Q: The target is an oomycete DJ-1/PfpI domain-containing protein.

Target sequence: MSTVEGEPRAVMIPIADGTEEIEAIAVADVLTRGGMKVTLASVGRKLQNIVTMSQGTKVQGDIAIETCEDLSFDLIMCPGGPGAQQLHDCAELITMLQKQKRQGRYYGGICAAPAVVLLPHGLLDAGPVTTHPYESKMTGVDYRSNERVAVNGMCVTSQGPGTAIEMGLKLVELLCSPEKAKSVAQAMVV

Starting nanobody, numbered sequentially along the chain: EVQLVESGGGLVQPGGSLTLSCAASGFTISSKSVAWYRQAPGKKRELVAGIFSYGVTQYMDSVKGRFTISRDNAKNSVYLQMNSLRAEDTAVYYCATYGRATLYLVEDLAELWGQGTLVTVSS

Backbone model:
Amino acid sequence: MSTVEGEPRAVMIPIADGTEEIEAIAVADVLTRGGMKVTLASVGRKLQNIVTMSQGTKVQGDIAIETCEDLSFDLIMCPGGPGAQQLHDCAELITMLQKQKRQGRYYGGICAAPAVVLLPHGLLDAGPVTTHPYESKMTGVDYRSNERVAVNGMCVTSQGPGTAIEMGLKLVELLCSPEKAKSVAQAMVV
Amino acid sequence: EVQLVESGGGLVQPGGSLTLSCAASGFTISSKSVAWYRQAPGKKRELVAGIFSYGVTQYMDSVKGRFTISRDNAKNSVYLQMNSLRAEDTAVYYCATYGRATLYLVEDLAELWGQGTLVTVSS
């Protein structure tokens, strides 16, 4: 928990080849506006942490995921896109996500990530969850196909690139305050 | 004319191998995501493997470790290397292309389909 007197809340967003740019970058942008320190962690042992995202954008992560294993984050948010499979396959990330859940800290995913990353690794509890409408394997959860952002305790999920700003604003609300989220939304002309 | 043409199908014994080819004509395949589907008699068409324009691949669970999808932009083609074939792999195999922006290799989003190539795995 970040305080006005202390360090800002720390966020990690893993990124890989095929990650959806809007989901990763818009959430990072909104959370930064909310006063959080966002780390983009590259997955896949990429040279210089550079990934090629789903629409062809080359983005350099701040750090490699394997150097994050011993760091603590107030939030880990998994973007979707076809790159979600690489997040699913990343043992370092999964270990960190399982620790996040065990310790009662925030985590989540958007688009493909709830179905591809969170569900198969036991990270979704029996409560409200959403994912991209094209994901078909949302069994064993309270799937909310009409909710653009769903909150289940410390797990926050959303549907796709078109809901990324909404997800970011919900995360600012949850991690900071409703007042901060409103201020950020107004400054972004949302 | 804009076409996808599959080739490389045939009769093979269980445990054998085949390489399927999906050749594009009339357009450049390098900007496209490509999937292989298959359809066995009386079954729904199912995604087998896919390769996105940026190189990320997907496989259905039953073929992981046995099949490999690859792209050769110089030959304007995509390939499916099929190893350790089983009787349940018997099907007509189709390739399909998707726009560069596609995030999901689902049947309804495919822009172009080939006519299919038959693979029969039998003793």

A: All structures and binding outcomes here are computed, not measured.

Q: In the binder, Tyr104 lies against target His132, Tyr134 and Glu135, hydrogen-bonding to the last, while Asp108 makes no lasting contact. Do Y104F and D108E tend to improve or spoil binding?

A: They greatly improve predicted binding, so this candidate becomes the template for further changes. Phe104 loses the hydrogen bond but adds target Cys111 and Ala112, and Glu108 reaches target Tyr134. Broader packing from either change may explain the gain.

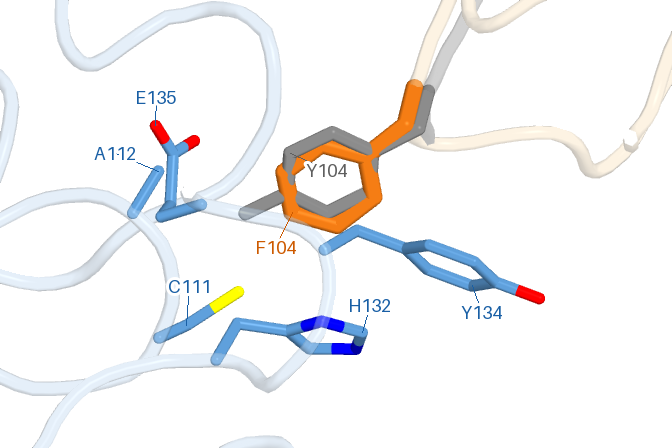
Y104F near target Cys111, His132 and Glu135, with the old side chain gray, the new orange and target residues blue. Throughout, dashed lines are the polar contacts of just the one model drawn; the discussion ignores those that don't recur across predictions.

Q: Binder Arg100 grazes target Gln55, to which Ala101's backbone hydrogen-bonds. Before I order R100Q with A101N, do they hurt binding?

A: Yes, predicted binding suffers badly. Asn101 keeps the bond and packs against Gln55, but Gln100 loses contact and binder Tyr54 leaves Gln55, possibly loosening the hold on that loop.

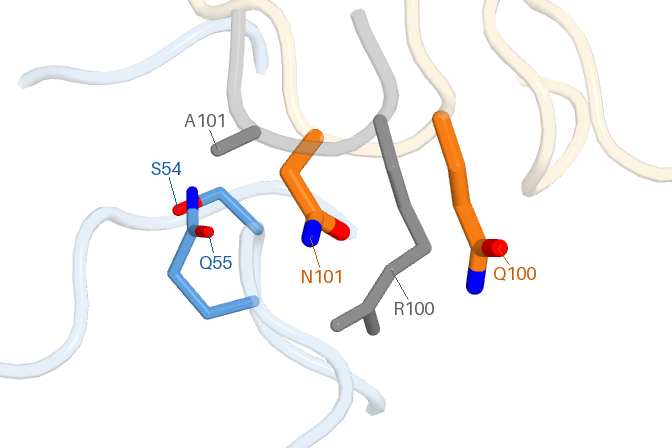
R100Q and A101N beside target Ser54 and Gln55.

Q: Binder Leu103 rests on target Glu20 and Pro82, and Leu109 on target Tyr134. Would L103Y with L109V be worth keeping?

A: No, modelled binding declines sharply. No reliable pose emerges, so contacts cannot explain why.

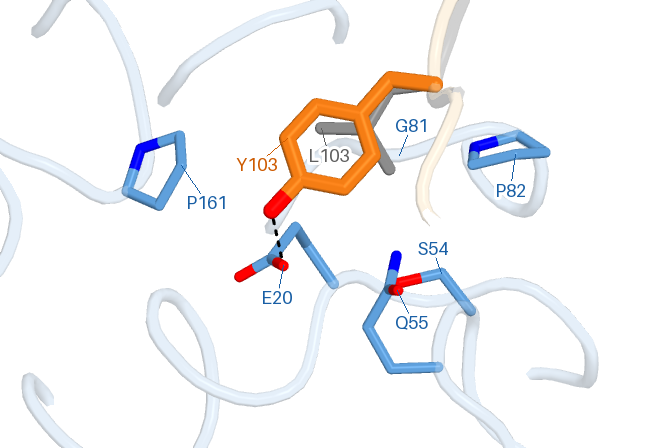
L103Y near target Glu20 and Pro82.

Q: Binder Phe52 touches target Pro82, while Tyr54 covers target Ser54 through Gly56 and hydrogen-bonds to Gln55's backbone. Do F52Y and Y54V hold the target more firmly than the template does?

A: Yes, more firmly in the prediction, and both carry forward. Tyr52 stays on Pro82, while Val54 only skims target Thr52 through Ser54 and Gly56. These lighter contacts don't explain the gain.

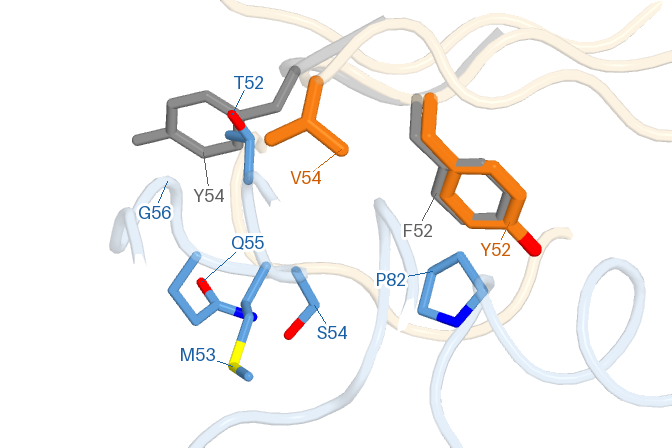
F52Y and Y54V with target Thr52 through Gly56 and Pro82.

Q: Binder Thr102 brushes target Pro82, and Leu103 meets target Glu20 and Pro82. Do T102W and L103H improve or spoil binding?

A: They are predicted to spoil it severely. The binder's placement is uncertain, leaving the cause open.

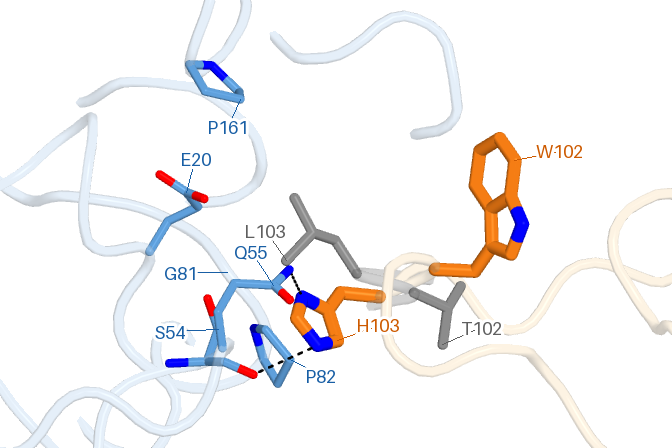
T102W and L103H near target Glu20 and Pro82.

Q: Binder Tyr52 sits on target Pro82, and Val54 skims the loop around target Ser54. Would Y52R with V54L hurt?

A: Yes, computed binding suffers greatly, with no dependable pose to show which change matters.

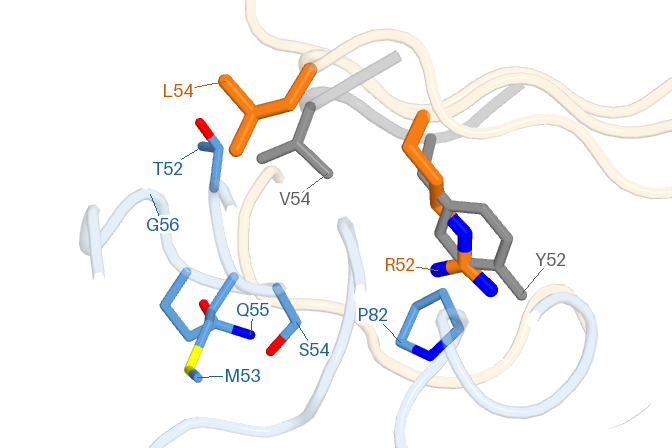
Y52R and V54L beside target Ser54 and Pro82.

Q: In this template, Arg100 hydrogen-bonds to target Gln55's backbone and Glu108 touches target Tyr134. Are R100L and E108R worth adopting?

A: No, predicted binding falls steeply. Arg108 still touches Tyr134, but binder Val106 no longer does, and Leu100 makes no stable contact. Leucine's side chain cannot hydrogen-bond, which probably contributes.

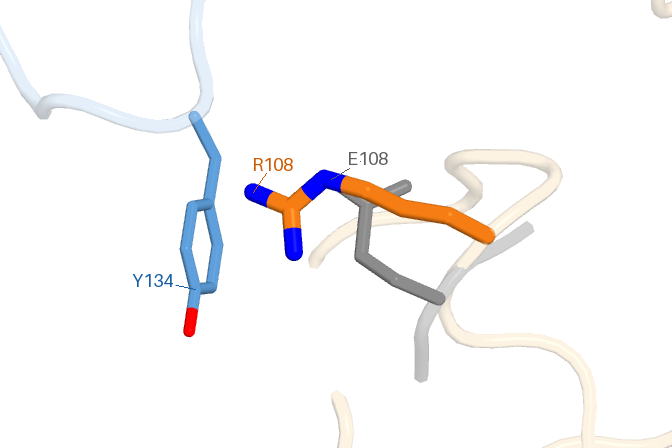
E108R beside target Tyr134.

Q: Binder Glu108 and Leu109 both lean on target Tyr134. Do E108I and L109Y give a firmer hold?

A: No, a much weaker one is expected. Tyr109 retains Tyr134, Ile108 disengages, and binder Leu103 trades target Pro82 for Pro161. The binder's CDR3 loop may sit less well.

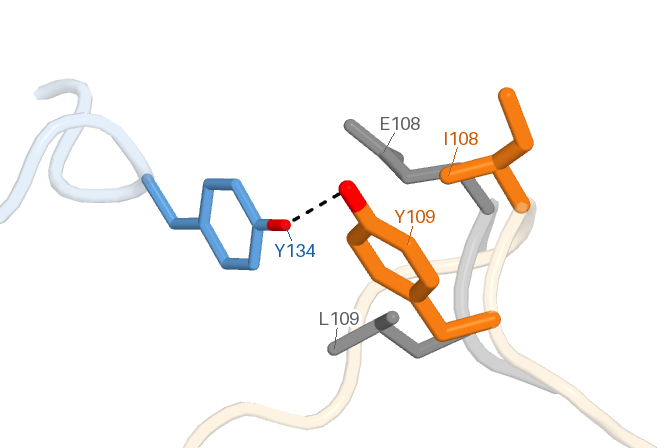
E108I and L109Y beside target Tyr134.

Q: Binder Arg100 bonds to target Gln55, and Phe104 contacts target Cys111, Ala112, His132, Tyr134 and Glu135. Do R100Q and F104L tend to help or harm?

A: They harm modelled binding considerably. Gln100 only grazes Gln55, Leu104 misses Cys111 and Ala112, and binder Ala101 loses its backbone bond. The smaller side chains plausibly weaken both patches.

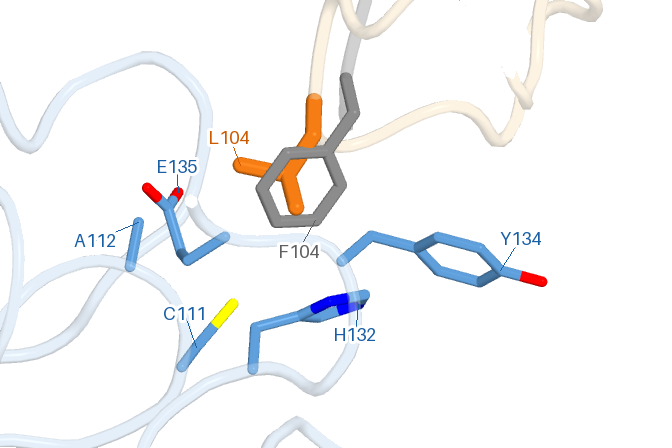
F104L among target Cys111, Ala112, His132, Tyr134 and Glu135.

Q: Binder Val54 lightly touches the loop around target Ser54, and Val106 meets target Tyr134. Before I order V54F with V106T, do they hurt?

A: Yes, predicted binding suffers heavily. Phe54 engages target Gly18, Ser54 and Pro82, but Thr106 leaves Tyr134, and binder Val56, Leu103 and Phe104 lose some packing. The ring may displace its neighbours, or polar threonine may suit Tyr134 poorly.

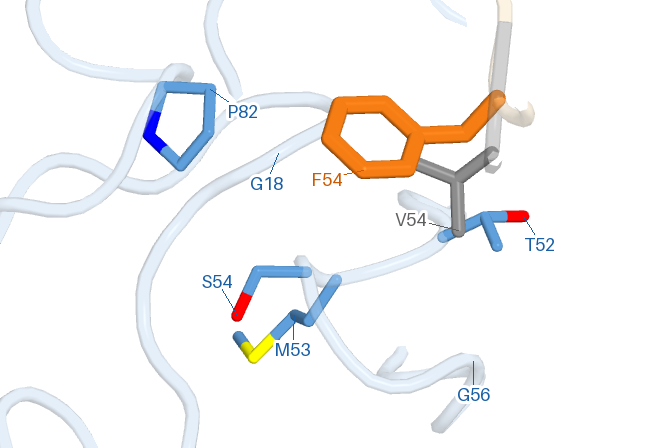
V54F near target Gly18, Ser54 and Pro82.

Q: Binder Arg100 bonds to target Gln55, and Leu103 rests on target Glu20 and Pro82. Would R100K with L103F be worth keeping?

A: No, computed binding declines sharply. Phe103 adds target Gly81 and Cys111, but Lys100 loses contact. Positive charge alone may not replace arginine's reach, or the ring may fit poorly.

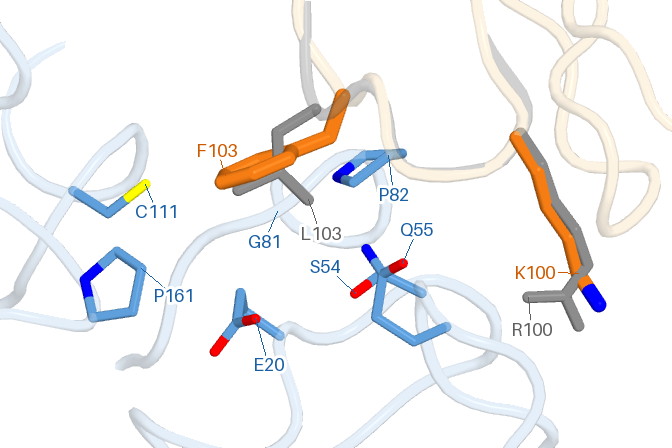
R100K and L103F with target Glu20, Gln55 and Pro82.

Q: With binder Val54 skimming target Ser54's loop and Leu103 on target Glu20 and Pro82, do V54F and L103H bind more firmly?

A: No, far less firmly in the prediction, and without a trustworthy pose. Each change also appears in an earlier poor candidate, though never alone.

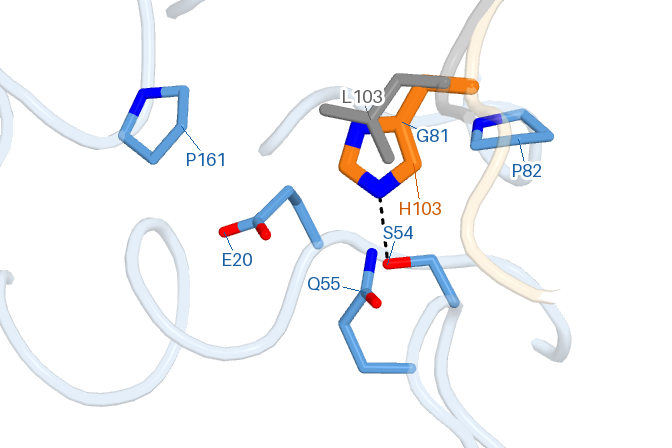
L103H near target Glu20 and Pro82.

Q: Binder Val56 touches target Asp17 and Pro82, while Val54 skims that same loop. Do V54R and V56I improve or spoil binding?

A: They spoil predicted binding. Arg54 bonds to target Gln55's backbone and touches target Gly56, while Ile56 keeps valine's partners. The contacts leave the decline unexplained.

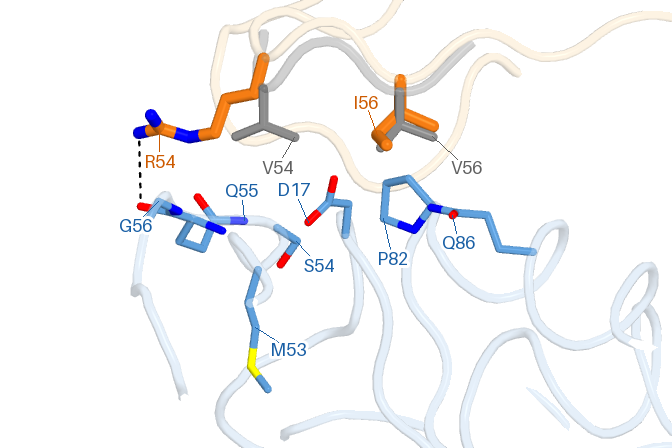
V54R and V56I near target Asp17, Gln55 and Pro82.

Q: Binder Val56 lies on target Asp17 and Pro82, and Arg100 bonds to target Gln55. Would V56H with R100Y hurt?

A: Yes, modelled binding suffers greatly. His56 hydrogen-bonds to the backbone of target Gly18, Thr52 and Met53 but leaves Pro82, and Tyr100 merely brushes Gln55. The new bonds apparently cannot offset those losses.

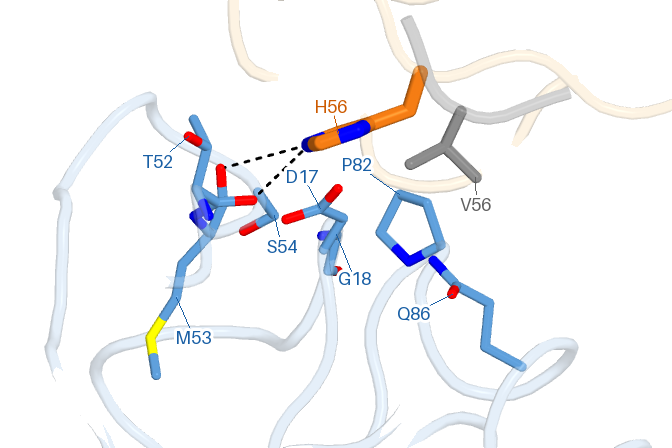
V56H among target Asp17, Gly18, Thr52 and Met53.

Q: Binder Ala101's backbone bonds to target Gln55, and Phe104 spans target Cys111, Ala112, His132, Tyr134 and Glu135. Are A101T and F104Y worth adopting?

A: Yes, predicted binding improves, and both enter the template. Thr101 keeps the bond and adds packing against Gln55. Tyr104 gives up Cys111 and Ala112 but regains the Glu135 hydrogen bond, and binder Leu103 adds target Pro161. Any of these could help, so the first candidate's gain may owe more to Glu108 than to Phe104.

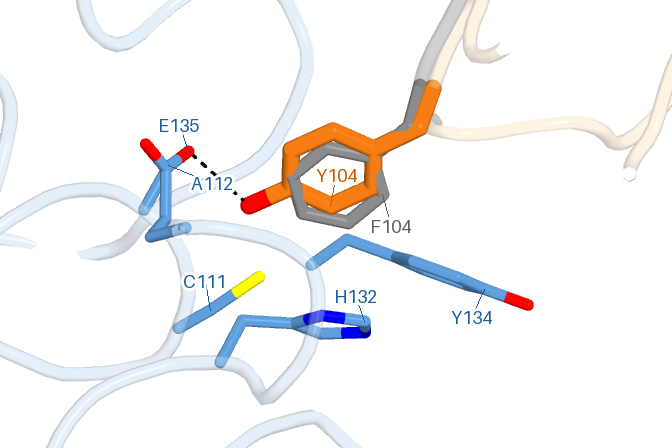
F104Y beside target His132, Tyr134 and Glu135.

Q: Which candidate ranks best overall?

A: The one carrying F52Y, Y54V, A101T and D108E. It is predicted to bind far better than the start, with a confidently modelled interface.

Its sequence: EVQLVESGGGLVQPGGSLTLSCAASGFTISSKSVAWYRQAPGKKRELVAGIYSVGVTQYMDSVKGRFTISRDNAKNSVYLQMNSLRAEDTAVYYCATYGRTTLYLVEELAELWGQGTLVTVSS

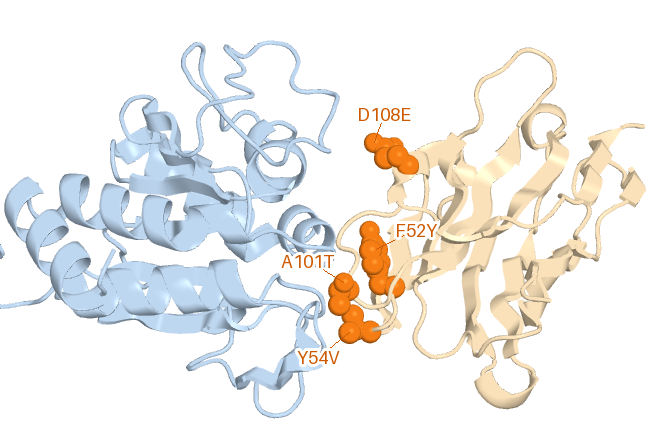
The final complex, with the target pale blue, the binder pale orange and side chains differing from the start as orange spheres.

Q: What does this target want from a binder?

A: Changes come in pairs, so individual preferences are inferences. In CDR2, the predictions favor aromatic Tyr52 against target Pro82, compact Val54 beside target Thr52 and Ser54, and Val56 on target Asp17 and Pro82.

In CDR3, they favor Arg100, a long hydrogen-bond donor, and small Thr101 to hold target Gln55. Aliphatic Leu103 fits against target Glu20, Pro82 and Pro161. Tyr104 offers a ring to target His132 and Tyr134 and a hydroxyl to Glu135, while binder Val106, Glu108 and Leu109 supply further packing on Tyr134.

The predictions disfavor candidates that replace Arg100, put rings at binder position 103, enlarge Val54 or Val56, or lose packing on target Tyr134. Extra contacts alone do not ensure better predicted binding.